The target is a tryptophan repeat gene family protein.

Target sequence: MEMNKLIELGKWSEISIIENLSEEFMDKYQYQLDWGYICQAQNLSENFMRSHENKMVWNFISKYQNLTESFINDYQNKLNWDLISMYQNLSKINIEKFKHKLNWKLISQYQNMSESFKNKYENKINWKLFEKFNKNKK

Starting nanobody, numbered sequentially along the chain: QVQLQESGGGLVQAGGSLRLSCAASGTTFGVVAMGWYRQAPGKEREFVATITRNGRTRYADSVKGRFTISRDNAKNTVYLQMNSLKPEDTAVYYCAVEGFLSLGFDYWGQGTQVTVSS

Backbone model:
Amino acid sequence: MEMNKLIELGKWSEISIIENLSEEFMDKYQYQLDWGYICQAQNLSENFMRSHENKMVWNFISKYQNLTESFINDYQNKLNWDLISMYQNLSKINIEKFKHKLNWKLISQYQNMSESFKNKYENKINWKLFEKFNKNKK
Amino acid sequence: QVQLQESGGGLVQAGGSLRLSCAASGTTFGVVAMGWYRQAPGKEREFVATITRNGRTRYADSVKGRFTISRDNAKNTVYLQMNSLKPEDTAVYYCAVEGFLSLGFDYWGQGTQVTVSS
Repeated sequence: MEMNKLIELGKWSEISIIENLSEEFMDKYQYQLDWGYICQAQNLSENFMRSHENKMVWNFISKYQNLTESFINDYQNKLNWDLISMYQNLSKINIEKFKHKLNWKLISQYQNMSESFKNKYENKINWKLFEKFNKNKK
Repeated sequence: QVQLQESGGGLVQAGGSLRLSCAASGTTFGVVAMGWYRQAPGKEREFVATITRNGRTRYADSVKGRFTISRDNAKNTVYLQMNSLKPEDTAVYYCAVEGFLSLGFDYWGQGTQVTVSS
């Protein structure tokens, strides 16, 4: 179904999951769009997320959006630290700054850790969980 | 009701390739995440790969560099290209999907057997 027809019919949940909606479009229709679906389906820039922070579903942002350290720092009290620990690329984050907020059991289960990361955080990593979920990479 | 149709499993020699596919039907909006898990005899089900609707991928360390996950959102179909197969990859492979407005995998396929002979 064409975009103009979906808009006429008011099918905003379907529109919200269309691939690669522009940020201009999402801003124009921000009061009609379904922001739960947007946060899961779209790639959102950090500037866009900052300018629409009251529309963000922060669990979905934590899980589905690629976040920089500066964004994580600025929104650390809104973000879900379990979901960050499971799904964000921790190589791009100053781990020392956030190590008390991170869930090391979830990191040990979900993250692909480099040898240097494993060596540096040996005492934080749950090695039993790591072995269980990351068997024999050889 | 979301229904999953897996295909592409079979018997292959070590070093060979297979391509799994899984089509999801019975959803109006499609699914937010799709993935593959596997279970070898006598072992727990383990994560293989996932892909989200916005294109983020994640792989188990044991398959990284050998397996590639992709999806066709128009067909609600996820694919797993498995290259450089090893006997250790022998398992039943399960398709899993996560619906919108959920945080976990809600629907699972019945599985397809992959057997890698030495």

All structures and changes in binding described here came from a computational model, and none was measured.

## Mutant 1: CDR2 and CDR3

The first mutant was R53V+R56F+E98Y+L103G. The binder's R53 had hydrogen-bonded to target I17, and its R56 to target K63, N66 and Y87. Its E98 had formed a salt bridge with target K63, while L103 lay against target N59 and F60. Predicted binding was far weaker, and no reliable pose emerged. Losing several polar links together may explain this, although no single swap could be blamed.

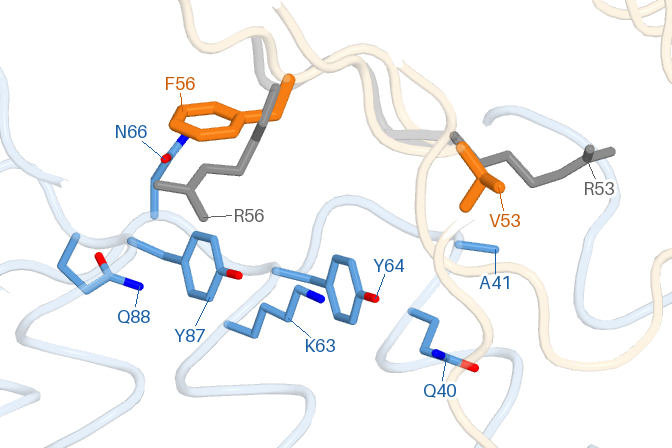
R56F and R53V are overlaid on the earlier pose near Q40, Y64 and N66, with old side chains gray, new ones orange and target residues blue. Dashes in these pictures mark polar contacts in a single prediction; the text follows the consensus of the predictions, so the two can differ.

## Mutant 2: positions 54, 56, 98 and 101

N54Y+R56H+E98R+L101S again changed R56 and E98, along with N54, which had bonded to target N43 and Y64, and L101, which had touched target G36, Y37 and F60. This mutant was predicted to bind much more weakly than the start. Its placement was uncertain, but putting a positive charge where glutamate had paired with lysine was one plausible cost.

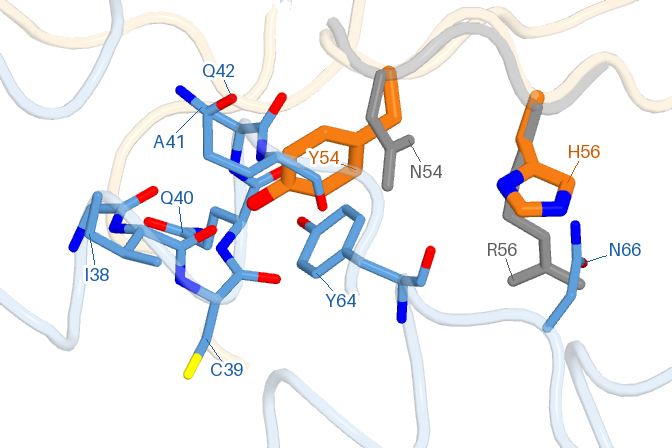
N54Y and R56H are overlaid on the earlier pose near target Q40, Q42, Y64 and N66.

## Mutant 3: position 55

G55R gave a side chain to a CDR2 glycine that had no lasting target contact. Predicted binding was stronger, and this mutant became the current lead. The arginine formed a salt bridge with target E19, which apparently outweighed the loss of a hydrogen bond from binder R58 to target Y110.

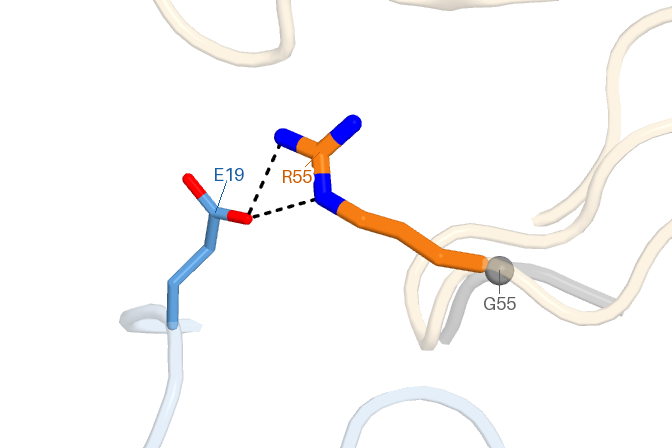
G55R is shown with target E19.

## Mutant 4: position 52

T52A trimmed a CDR2 threonine that rested on target Y64. Predicted binding was essentially unchanged, and the current lead kept T52. Alanine still reached the tyrosine, suggesting that the contact did not need threonine's hydroxyl.

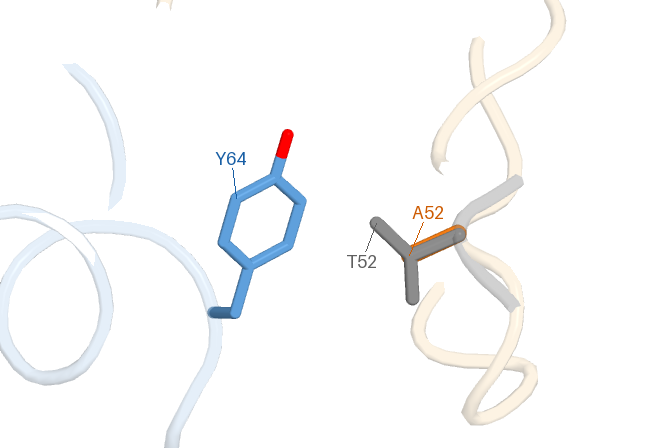
T52A is shown with target Y64.

## Mutant 5: position 100

F100R replaced a CDR3 ring that lay among target I17, Y37, Q40 and A41. The mutant was predicted to bind far more weakly, and the model could not settle on a pose. This largely nonpolar patch probably offered little compensation for burying a charge.

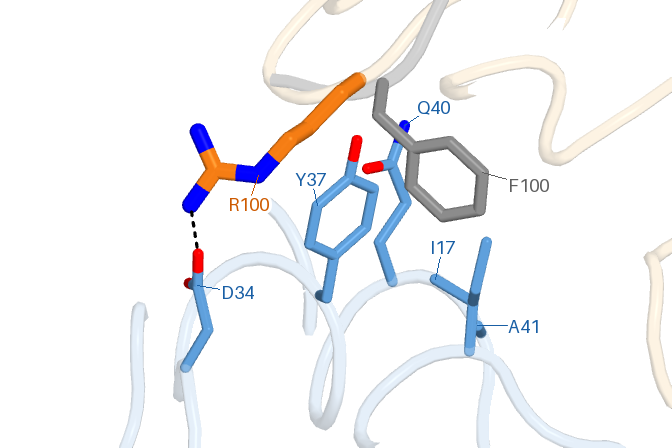
F100R is shown with target I17, Y37, Q40 and A41.

## Mutant 6: positions 33 and 59

In A33T+Y59E, the original A33 had no regular partner, and Y59 had bonded through its backbone to target N112. Predicted binding was stronger, so both swaps entered the current lead. T33 only grazed target Y64, E59 kept the backbone bond, and binder R58 regained its bond to target Y110. These modest changes did not clearly explain the gain.

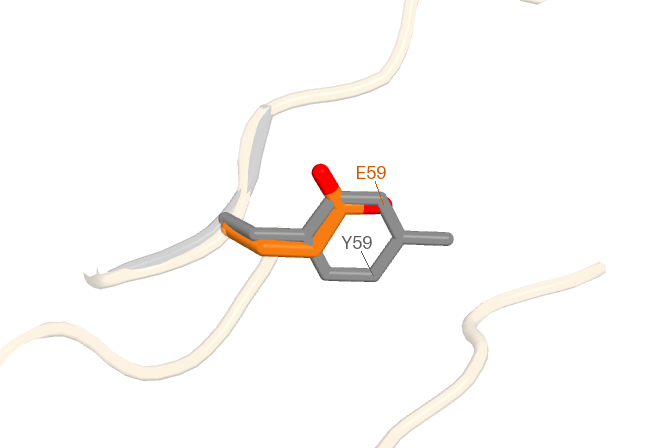
Y59E is shown with no target residue close enough to be drawn.

## Mutant 7: positions 32 and 98

V32L+E98W enlarged two neighbors of target Y64. The CDR1 valine had touched that ring and target Q40, while the CDR3 glutamate had bonded to Y64 and paired with target K63. Predicted binding fell far below that of the current lead. No dependable pose was found, leaving crowding and the lost charge pair as possible causes.

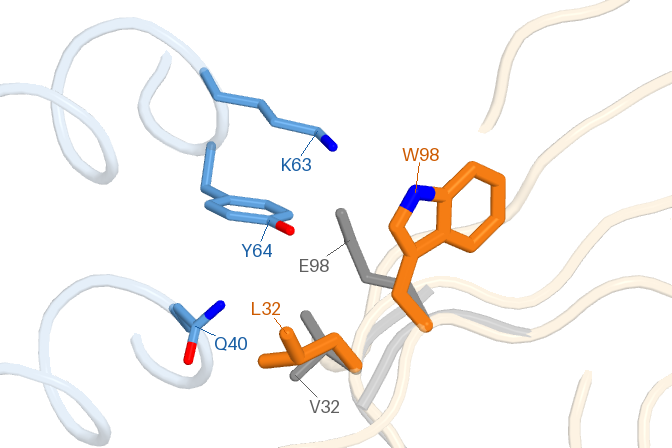
E98W and V32L are overlaid on the earlier pose beside target Q40, K63 and Y64.

## Mutant 8: three arginines and a glutamate

R53V+R56W+R58N+E98P altered four charged residues. On the target, R53 had contacted I17 and A41, R56 the K63–N66 stretch and Y87, R58 both Y87 and Y110, and E98 both K63 and Y64. Much weaker binding was predicted, with no credible pose. The shorter or less polar replacements probably could not maintain so wide a network.

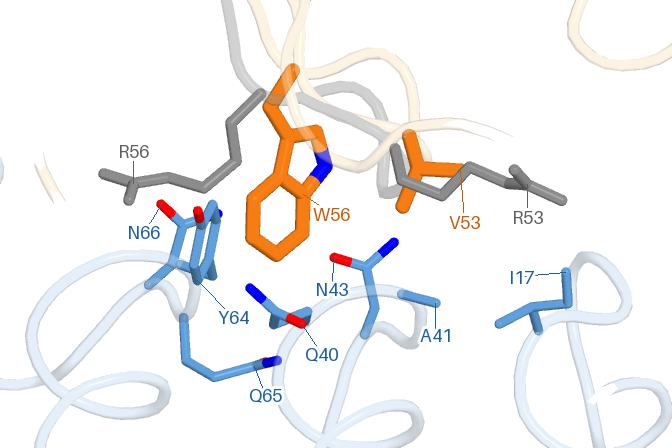
R56W and R53V are overlaid on the earlier pose near target I17, A41, Y64 and N66.

## Mutant 9: positions 32 and 56

V32H+R56W replaced the valine against target Q40 and Y64 and the arginine bonded to target K63, N66 and Y87. The pair was predicted to bind more weakly. H32 kept both neighbors and added a bond to the Q40 backbone, but W56 found no stable contact, and binder T52 and R53 lost packing. The missing arginine network was a likely contributor.

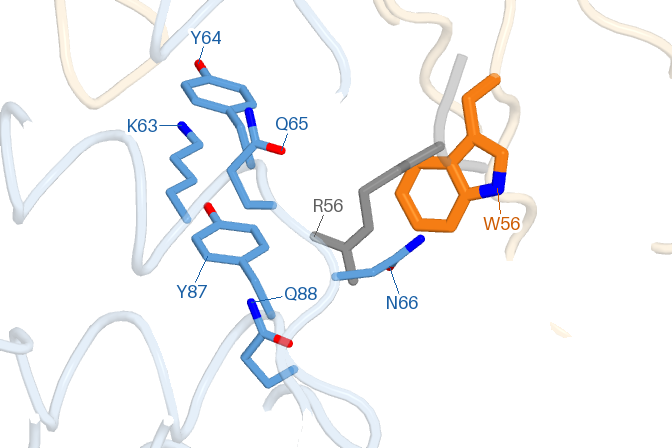
R56W is shown with target K63, Y64, N66 and Y87.

## Mutant 10: position 56

R56H alone changed the arginine that bridged the target's K63 and Y87 backbones and bonded to N66. Predicted binding was weaker. Histidine bonded to target N43, Y64 and N66 but no longer to K63 or Y87. Being polar was apparently not enough without arginine's reach and multiple donors.

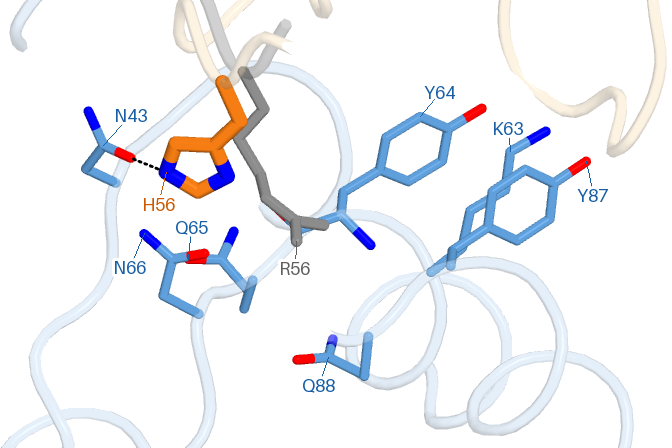
R56H is shown with target N43, K63, Y64, N66 and Y87.

## Mutant 11: position 32

V32M lengthened the side chain lying against target Q40 and Y64. The model predicted far weaker binding. Methionine touched only Q40, and the effects spread: binder F29 lost target I17, F100 lost Q40, and N54 lost its bond to Y64 while gaining contact with A41. A long side chain here seemed to disturb all three binding loops.

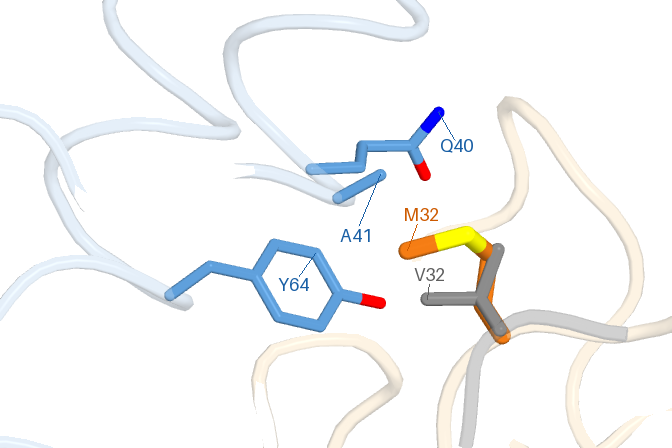
V32M is shown with target Q40, A41 and Y64.

## Mutant 12: all three loops

Next came V32N+R58W+L101G+F105P. V32 had touched target Q40 and Y64, R58 target Y87 and Y110, and L101 target G36, Y37, Q40 and F60, while F105 had no persistent contact. This mutant was predicted to bind more tightly and became the current lead, with all four swaps.

The compact amide of N32 hydrogen-bonded to both Q40 and Y64. W58 lay against Y87 and bonded to its backbone, and G101 kept a backbone bond to Q40 despite shedding leucine's packing. P105 stayed clear of the target. The new interactions may have outweighed hydrogen bonds lost at binder R53, D61 and S102, but the credit could not be divided among the swaps.

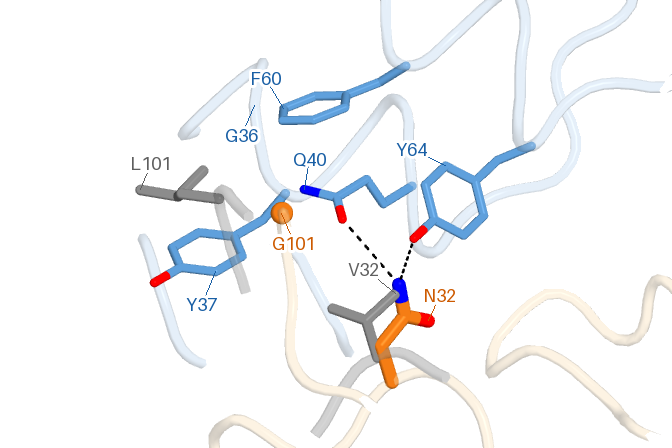
L101G and V32N are shown with target G36, Y37, Q40, F60 and Y64.

## Mutant 13: position 29

F29Y added a hydroxyl to the CDR1 ring nestled against target S13, E14, I17 and Y37. Predicted binding was much weaker, and the pose became uncertain. The site may have lacked either room or a bonding partner for the extra oxygen.

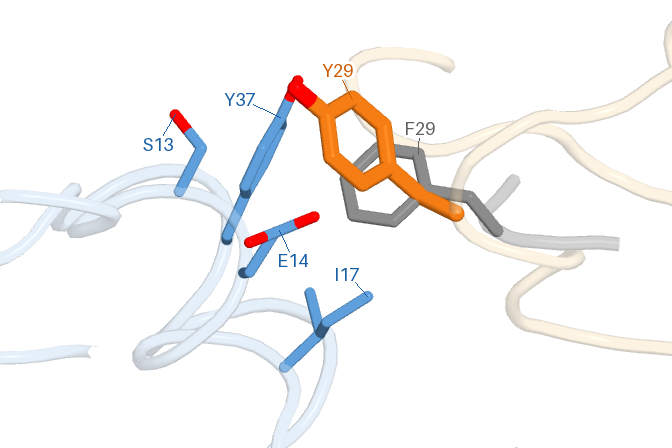
F29Y is shown with target S13, E14, I17 and Y37.

## Mutant 14: position 52 again

T52A was tried on the current lead, where the threonine still rested on target Y64. This time the mutant was predicted to bind more tightly, and it took over as the current lead. A52 kept the contact, binder W58 now also touched Y64, and R56 gained bonds to target Q65 and Q88. The smaller residue plausibly let the tryptophan settle closer, a benefit unavailable in mutant 4, which had arginine at 58.

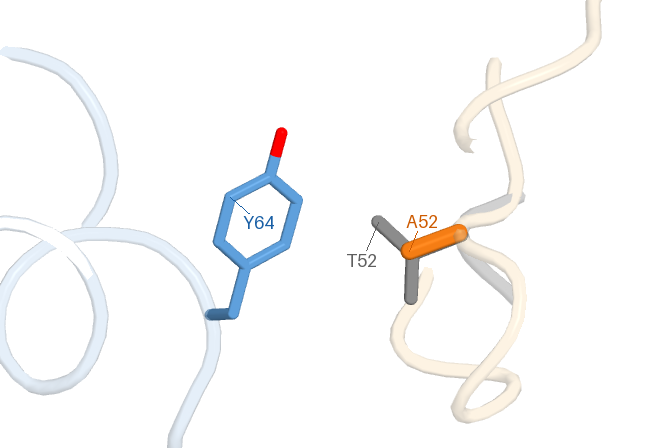
T52A is shown beside target Y64.

## Mutant 15: positions 29, 32, 53 and 101

F29L+N32D+R53G+G101E changed all three loops. On the target, F29 had covered S13, E14, I17 and Y37, N32 had bonded to Q40 and Y64, R53 had touched I17 and A41, and G101 had bonded to Q40. Predicted binding dropped sharply. The nanobody shifted, L29 retained only Y37, and the other new residues made only glancing contacts. Binder V31 moved against I17, Y37 and Q40, which apparently could not make up for the lost packing and hydrogen bonds.

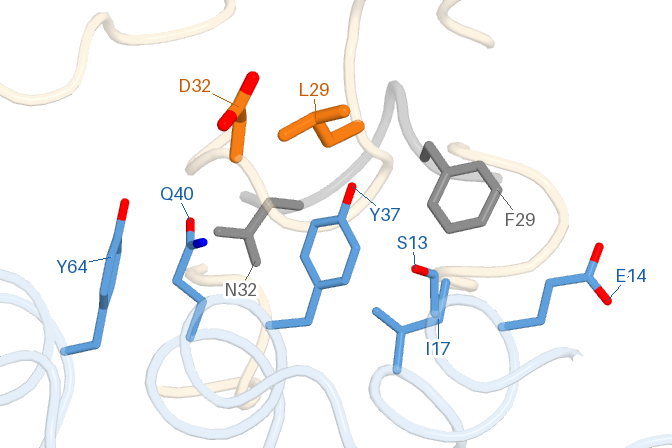
F29L and N32D are shown with target I17, Y37, Q40 and Y64.

## Mutant 16: a ring at 56

R56Y replaced an arginine that now bonded to target K63, Q65, N66, Y87 and Q88. The mutant was predicted to bind more weakly. Tyrosine merely leaned on N66, probably because a stiff ring with a lone hydroxyl could not serve these scattered acceptors.

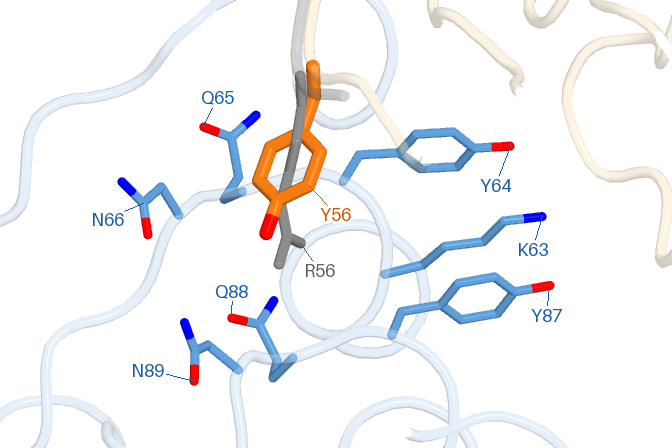
R56Y is shown with target K63, Q65, N66, Y87 and Q88.

## Mutant 17: positions 52 and 55

A52T+R55G restored two starting residues, replacing the alanine on target Y64 and the arginine paired with target E19. Far weaker binding was predicted, and no trustworthy pose remained. Threonine alone had been tolerated in mutant 12, so the loss of the salt bridge probably added to the cost.

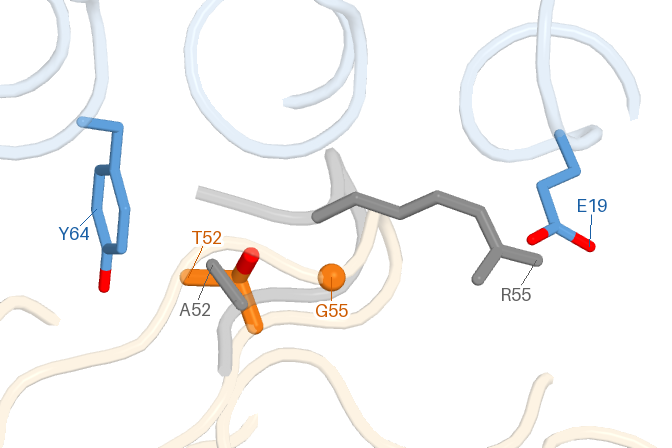
A52T and R55G are shown with target E19 and Y64.

## Mutant 18: an amide at 56

R56N shortened the side chain linking the target's K63–N66 stretch to Y87 and Q88. Predicted binding was weaker than for the current lead. Asparagine bonded only to target Y64 and N66, and binder N54 lost its bond to target Q42. Like histidine, it seemed too short to span the site.

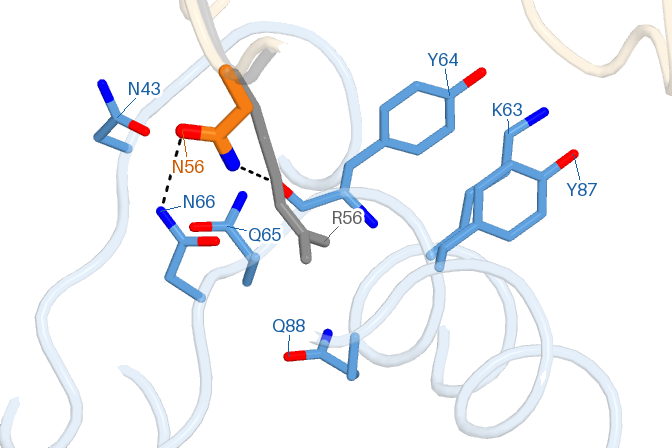
R56N is shown with target N43, Y64, N66, Y87 and Q88.

## What the target wants

The best design was mutant 14, carrying V32N+A33T+T52A+G55R+R58W+Y59E+L101G+F105P. It was predicted to bind far more tightly than the start, with a confidently modelled interface.

Final sequence: QVQLQESGGGLVQAGGSLRLSCAASGTTFGVNTMGWYRQAPGKEREFVATIARNRRTWEADSVKGRFTISRDNAKNTVYLQMNSLKPEDTAVYYCAVEGFGSLGPDYWGQGTQVTVSS

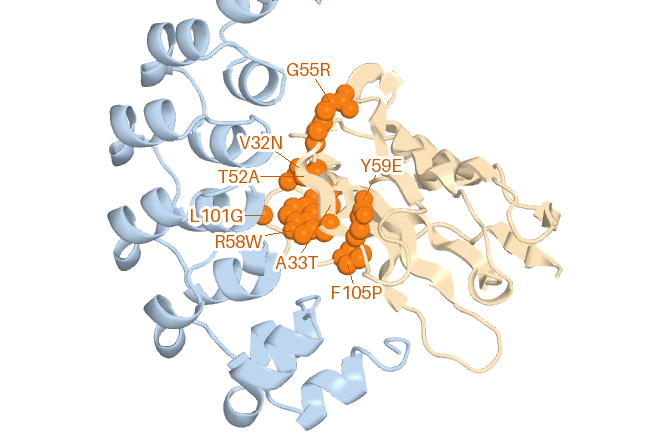
The final complex is shown with the target pale blue, the binder pale orange and side chains that differ from the start as orange spheres.

The predictions favored phenylalanines at binder positions 29 and 100, covering the target surface around I17 and Y37. Around target Y64 they favored a small alanine at 52, in a design that also had a compact polar asparagine at 32 and tryptophan at 58, though the last two were never tested singly. Arginine suited position 55, where it paired with target E19, and position 56, where it supplied hydrogen bonds to two target loops. E98, paired with target K63, also appeared worth keeping, but was only ever replaced alongside other residues.

The predictions argued against a hydroxyl on the ring at 29, a positive charge at 100, a long side chain at 32, and rings or short polar residues at 56.